Designing a helical minibinder against a Sphaerotilus RelE/ParE toxin

The chemical problem at this site was that greasy and charged groups lay side by side. A strand and neighboring helices offered phenylalanine, leucine and methionine side chains, surrounded by arginines and carboxylates. A binder had to cover the nonpolar surface without stranding charges away from water or a partner.

The target was a type II toxin-antitoxin system RelE/ParE family toxin from Sphaerotilus: MHSIEFTREAAKALDKMPRNMRDLVMGKIEAVAGNPYAAHQNVTRLQGRPEFRLRVQDWRVIYRLLDDRVVMLVIKIGGRGQVYE

The starting design was a 67-residue minibinder: SDAEVVREGWAVYNKAKREGAPLAELERAARRQQGVIDANADDEDSVAALTSEVLLRLLLDFIRDAQ

In silico complex, binder last:
Amino acid sequence: MHSIEFTREAAKALDKMPRNMRDLVMGKIEAVAGNPYAAHQNVTRLQGRPEFRLRVQDWRVIYRLLDDRVVMLVIKIGGRGQVYE
Amino acid sequence: SDAEVVREGWAVYNKAKREGAPLAELERAARRQQGVIDANADDEDSVAALTSEVLLRLLLDFIRDAQ
Repeated sequence: MHSIEFTREAAKALDKMPRNMRDLVMGKIEAVAGNPYAAHQNVTRLQGRPEFRLRVQDWRVIYRLLDDRVVMLVIKIGGRGQVYE
Repeated sequence: SDAEVVREGWAVYNKAKREGAPLAELERAARRQQGVIDANADDEDSVAALTSEVLLRLLLDFIRDAQ
């Protein structure tokens, strides 16, 4: 299981969510962290980038796997179209 | 260490989710997360403090449920 870490932006997004959405998003994040390299139907790797995108209803979670530290780093959480840079 | 407090926070959170947790245990864990946040107030990008902020929110949600 990877430890879960958050950027400032991701932590702020979770804090602002309605509780029911925060619980759902956290549950999906934990499922990925528990088995990060398994196939998850709601996860895609961003092409040409080290990041992954986790879909939770209308929310998107951008994250990286830092294998040398056994960490899932949650970088950004936002609505459709808002998490792409 | 901050890392140990964060790991303990996850353990309490996961226990609370799985089977519930006593209010006193939730409150102690929340206070410990606040301690990490306070200890790192001068570093807005501290990973430990940011993780403790998330844990504190999650634990406060369970504390509200227990009341």

Every structure and every effect on binding described here came from computational prediction, and none was measured. Each step made one mutation in the current lead, initially the starting design, and was judged against it. Residues belong to the binder unless marked as the target's.

The first step, D45E, was predicted to diminish binding sharply. D45 sat in the loop before helix 3 and only grazed the target's R8. Glutamate kept the charge and added one methylene, yet the variant could not be placed reliably on the target. So faint a contact did not explain the result, though the loop may have depended on the shorter side chain for its shape.

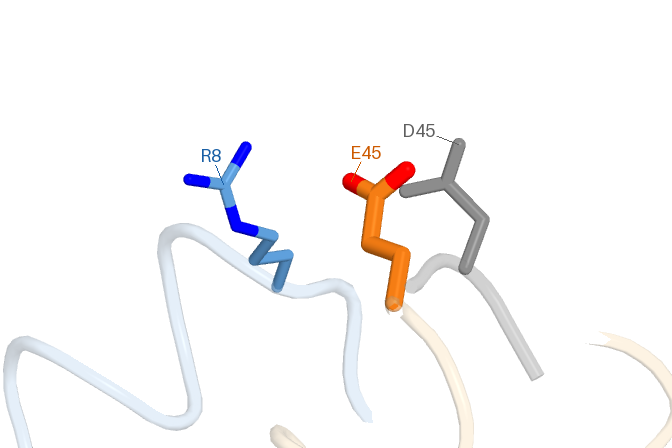
D45E laid onto the earlier pose near the target's R8, with the old side chain gray, the new one orange and target residues blue. Only one of the repeated predictions is pictured each time, with dashes for its possible hydrogen bonds; some don't hold up in repeat predictions, and the text doesn't count them.

V54G was also predicted to bind far worse. On helix 3, V54 had nestled against the target's F6, A11 and L14, whereas the glycine variant had no dependable docking position. Removing the side chain probably left a hole over this nonpolar patch and loosened the helix too.

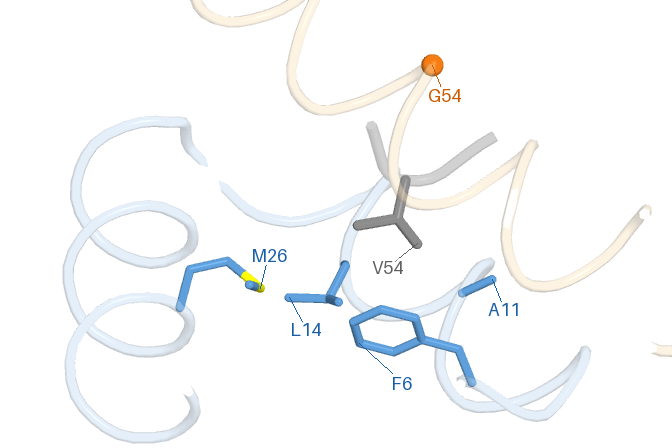
V54G laid onto the earlier pose, with the target's F6, A11, L14 and M26.

With W10R, in helix 1, predicted binding fell steeply. The tryptophan had rested against the target's F6 and M26. Arginine instead lay along the target's M1, I4 and E30, hydrogen bonding to the backbone of its H2 and forming a salt bridge with its E30. Meanwhile Y13 lost its hydrogen bond and K17 its salt bridge to that same glutamate. The arginine apparently abandoned the hydrophobic patch to compete for a partner that was already taken.

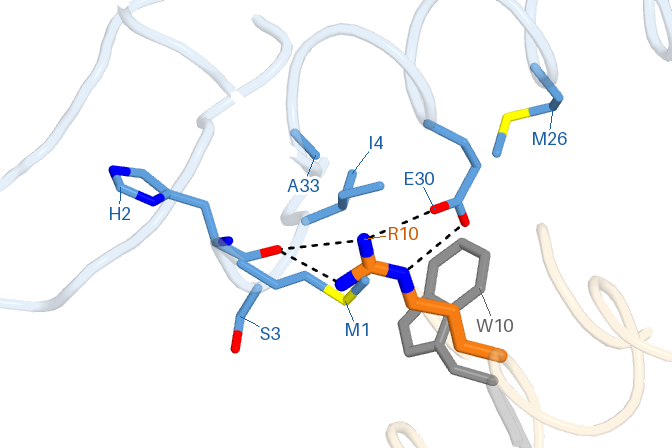
W10R and nearby target residues, including M1, H2, I4, M26 and E30.

F62P was predicted to bind much worse. F62, late in helix 3, had only brushed the target's R19, but with proline there no trustworthy pose emerged. Proline lacks the amide hydrogen needed for helical bonding, so it may have distorted the stretch that presented D61 and D65 to that arginine.

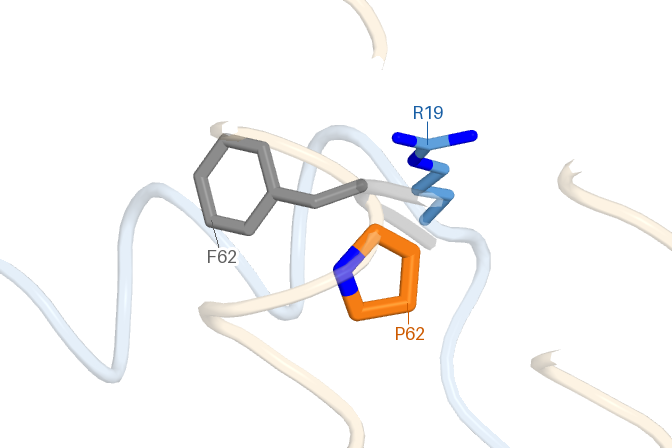
F62P beside the target's R19.

The next step, K17Q in helix 1, was predicted to diminish binding. The lysine's salt bridge with the target's E30 gave way to glancing contact with the target's G27 and E30. Y13 exchanged its hydrogen bond to that glutamate for packing, and W10 gained packing and a hydrogen bond at the target's I4. These gains seemingly could not replace a positive charge beside the carboxylate.

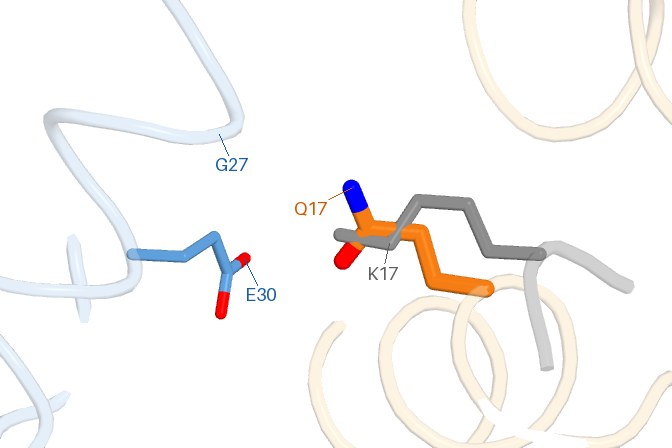
K17Q with the target's G27 and E30.

For L58E, the prediction was again worse binding. This helix 3 leucine had leaned on the target's R22 and M26. Glutamate formed a salt bridge with the target's R22, but left the methionine and came near the like charge of the target's D23. R7 picked up contacts with the target's S3, R69 and V70, while Y13 and D61 lost hydrogen bonds. An ion pair was probably poor compensation for lost nonpolar cover and added repulsion.

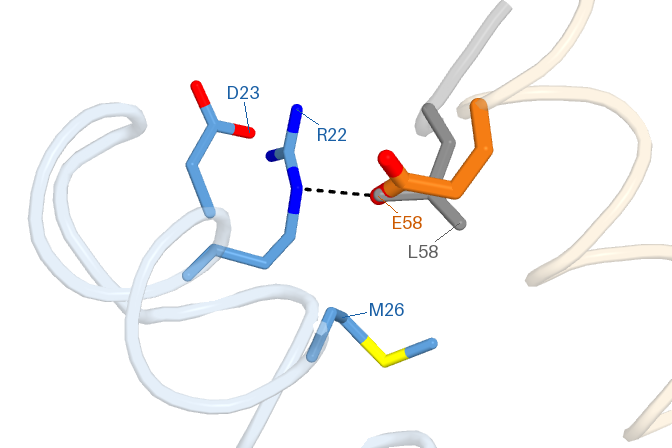
L58E with the target's R22, D23 and M26.

F62Q was predicted to diminish binding greatly. The phenylalanine's light touch on the target's R19 vanished, along with the hydrogen bond from Y13 to the target's E30 and a backbone hydrogen bond between D61 and the target's R19. Glutamine suits helices, so helix breaking could not explain both mutations here. The ring itself may have supported the binder's fold.

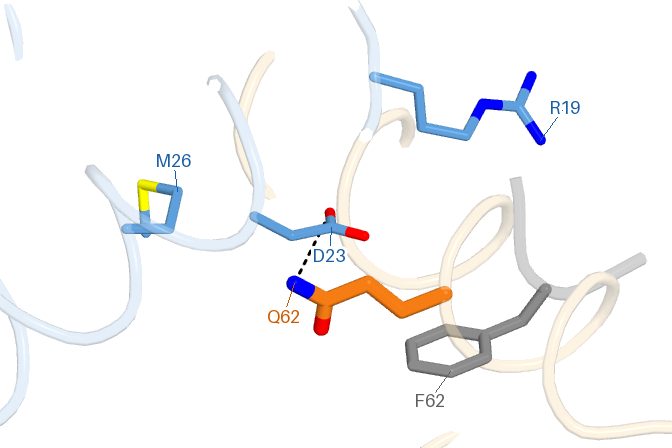
F62Q with the target's R19, D23 and M26.

The W10A variant was predicted to bind far worse. Alanine could not reach the target's F6 and M26 as the indole had. Y13 also lost its hydrogen bond to the target's E30, and D61 its salt bridge with the target's R19. Taken with W10R, this suggested that the position needed a broad hydrophobic surface.

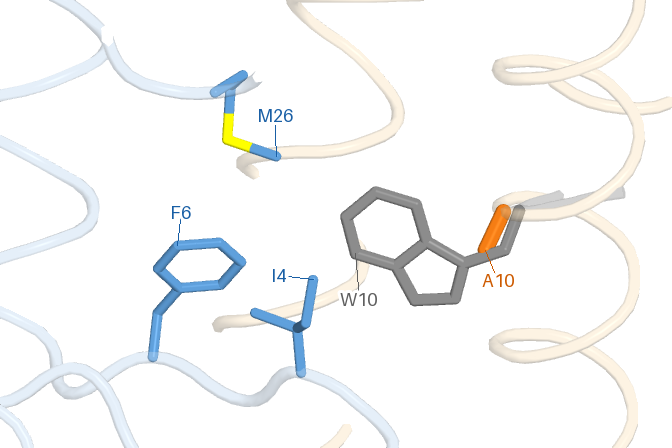
W10A with the target's I4, F6 and M26.

Q33L was predicted to boost binding, and it became the current lead. Neither side chain at this helix 2 position made lasting contact with the target. Elsewhere, however, W10 now packed against the target's I4, and Y13 against the target's E30. The benefit looked indirect: leucine may have firmed up the helical bundle and seated helix 1 more snugly.

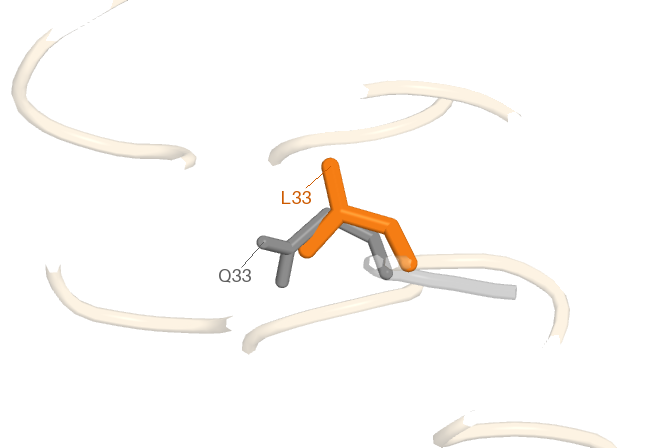
Q33L, with no target residue near enough to be drawn.

On this new background, L50Q left predicted binding about the same and was not kept. Glutamine lay against the target's T7 and R8, just as the helix 3 leucine had, and T51 gained packing and a hydrogen bond at the target's F6. Hydrophobicity did not appear to be essential at position 50.

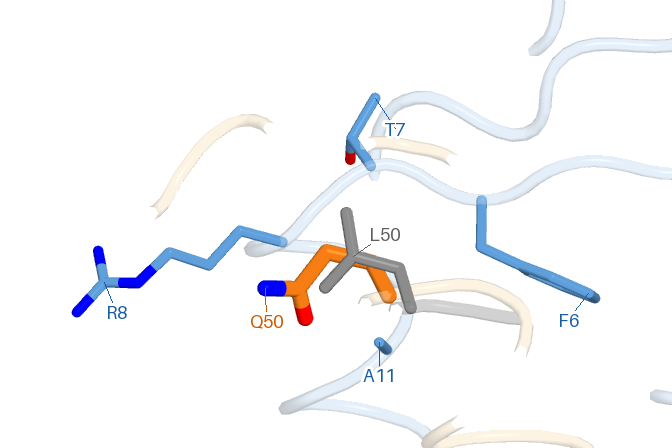
L50Q with the target's F6, T7, R8 and A11.

T51S was predicted to bind much worse. Both residues merely skimmed the target's strand at I4, E5 and F6, and the backbone hydrogen bond between D61 and the target's R19 disappeared. The direct contacts offered little explanation. Serine kept the hydroxyl but lacked the methyl, which may have helped orient it or seat helix 3.

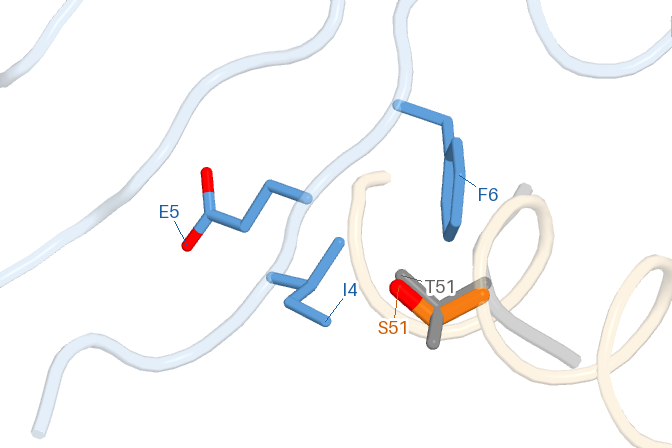
T51S with the target's I4, E5 and F6.

A large drop in predicted binding followed D65A, near the end of helix 3. Alanine gave up the salt bridge with the target's R19. R57 also lost its packing against the target's R22, L58 came off the target's M26, and D61 lost its backbone hydrogen bond. R7 and W10 found new hydrogen bonds to the target's backbone, but the pattern suggested that D65 had held this end of the helix in place.

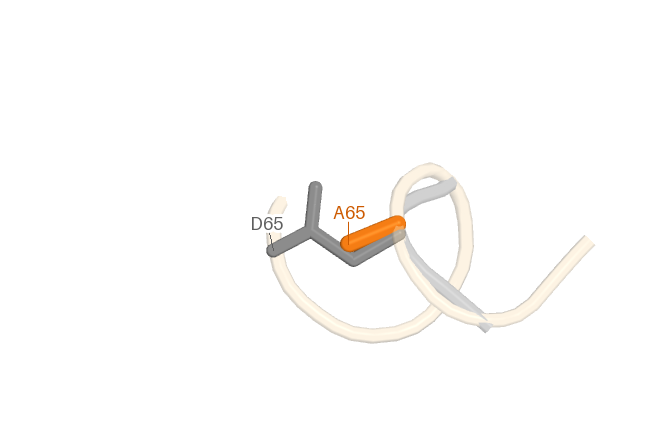
D65A with the old binder laid onto the new pose and no target residue close enough to show.

R57A was predicted to diminish binding severely. The helix 3 arginine had formed a salt bridge with the target's D15 and lain against the target's R22, despite their like charges. Alanine scarcely reached the latter and lost the bridge. New packing by W10 and T51 did not make up the difference, suggesting that the ion pair outweighed any repulsion.

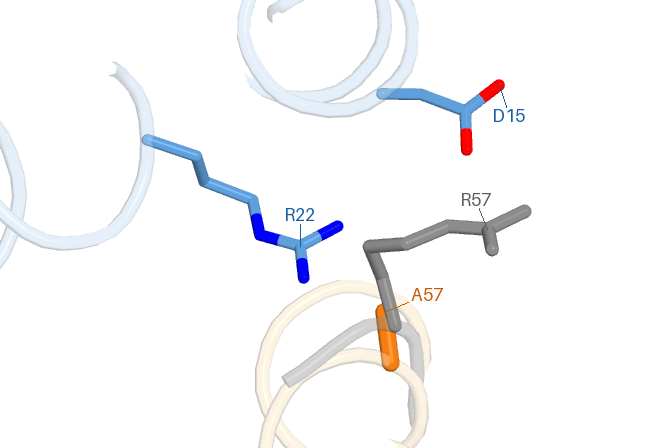
R57A with the target's D15 and R22.

R57Q, too, was predicted to bind far worse. Glutamine made only fleeting contact with the target's D15 and R22. As with alanine, T51 gained packing against the target's F6 while D61 lost its backbone hydrogen bond. A neutral polar group apparently could not stand in for the longer, charged arginine.

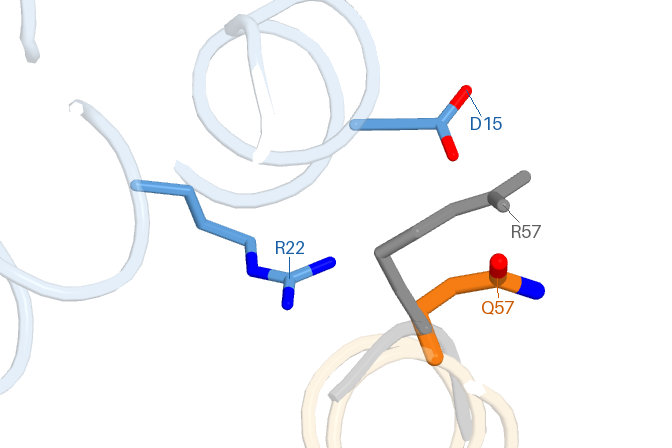
R57Q with the target's D15 and R22.

With T51V, the design was predicted to bind much worse. Threonine had sat lightly against the target's I4, E5 and F6, while the valine variant yielded no convincing arrangement of the complex. Valine kept the branched shape but lacked the hydroxyl, the reverse of serine. The position therefore seemed to need both features.

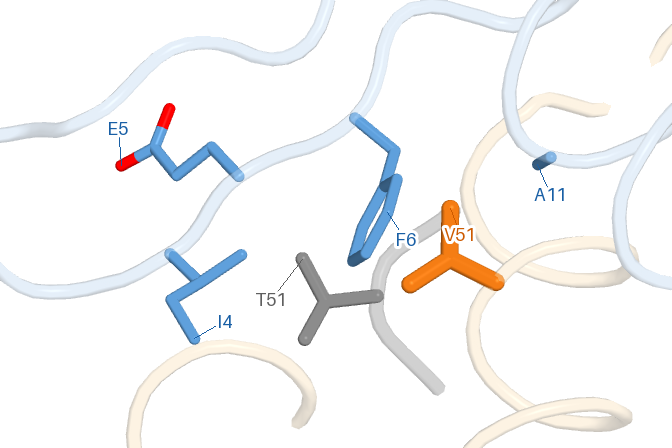
T51V with the target's I4, E5, F6 and A11.

N14M, in helix 1, was predicted to diminish binding. Asparagine had been at the fringe of the target's E30, and methionine only grazed that residue and the target's M1. T51 gained packing and D61 lost its backbone hydrogen bond. The contacts gave no clear cause, although the added nonpolar surface found little to cover.

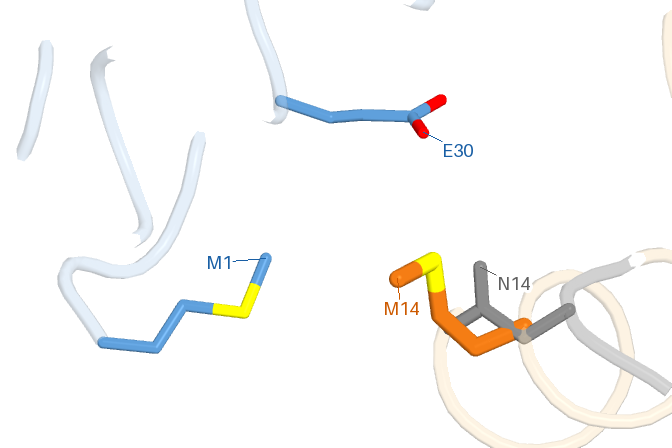
N14M with the target's M1 and E30.

Predicted binding dropped heavily with R57F. The ring rested against the target's D15 but could not form a salt bridge, and the packing against the target's R22 was gone. Small, polar and aromatic replacements had all removed the positive charge, making it the likeliest common cause.

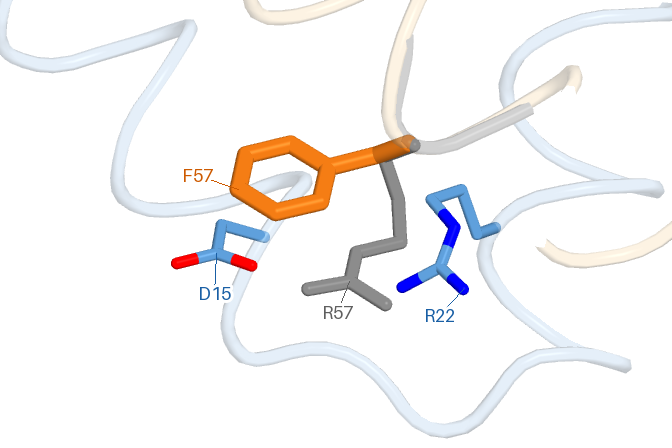
R57F with the target's D15 and R22.

L50G was predicted to bind better and was carried forward. Where leucine had pressed against the target's T7 and R8, glycine only skimmed these and the target's F6 and A11. However, N40 in helix 2 and D43 in the following loop gained backbone hydrogen bonds with the target's R8, and E44 gained a salt bridge with the target's K12. Removing bulk, which glutamine had retained, probably made room for the loop to engage the target.

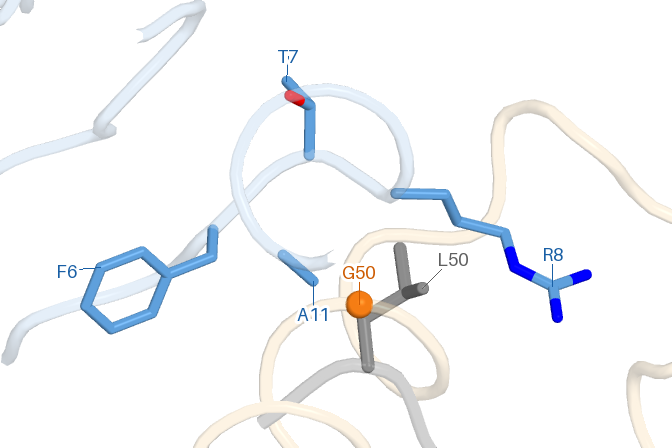
L50G with the target's F6, T7, R8 and A11.

The best design overall combined Q33L and L50G. It had a confidently modelled interface and was predicted to bind far better than the start: SDAEVVREGWAVYNKAKREGAPLAELERAARRLQGVIDANADDEDSVAAGTSEVLLRLLLDFIRDAQ

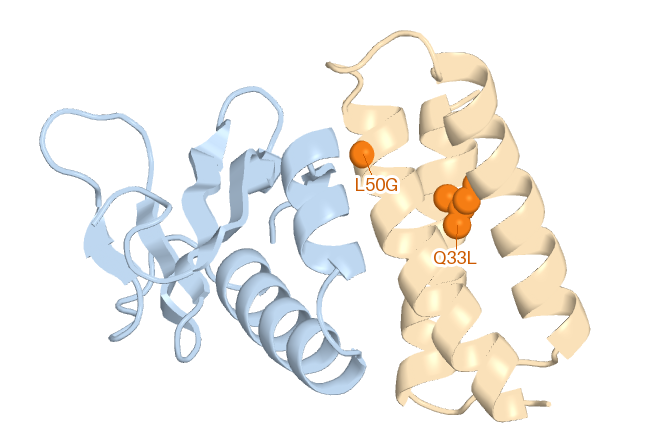
The final complex, with the target pale blue, the binder pale orange and the changed positions as orange spheres.

The predictions favored a hydrophobic center, with a large aromatic W10 over the target's I4, F6 and M26, and nonpolar V54 and L58 covering the patch from the target's A11 and L14 to its M26. Beside the strand they favored T51, which in the final model hydrogen bonded to the backbone of the target's F6.

Around that center they favored matched charges: K17, supported by Y13, for the target's E30; R57 for its D15; and acidic D61 and D65 for its R19. D61, never mutated, also bridged to the target's R22. Glycine at position 50 was preferred, with E53 and the backbones of N40 and D43 engaging the target's R8 in the final model, and E44 pairing with its K12.

They disfavored shrinking or charging the hydrophobic center, neutralizing K17, R57 or D65, and putting methionine at position 14. They also favored keeping D45 and F62 and placing leucine at position 33, even though these residues made little or no contact with the target.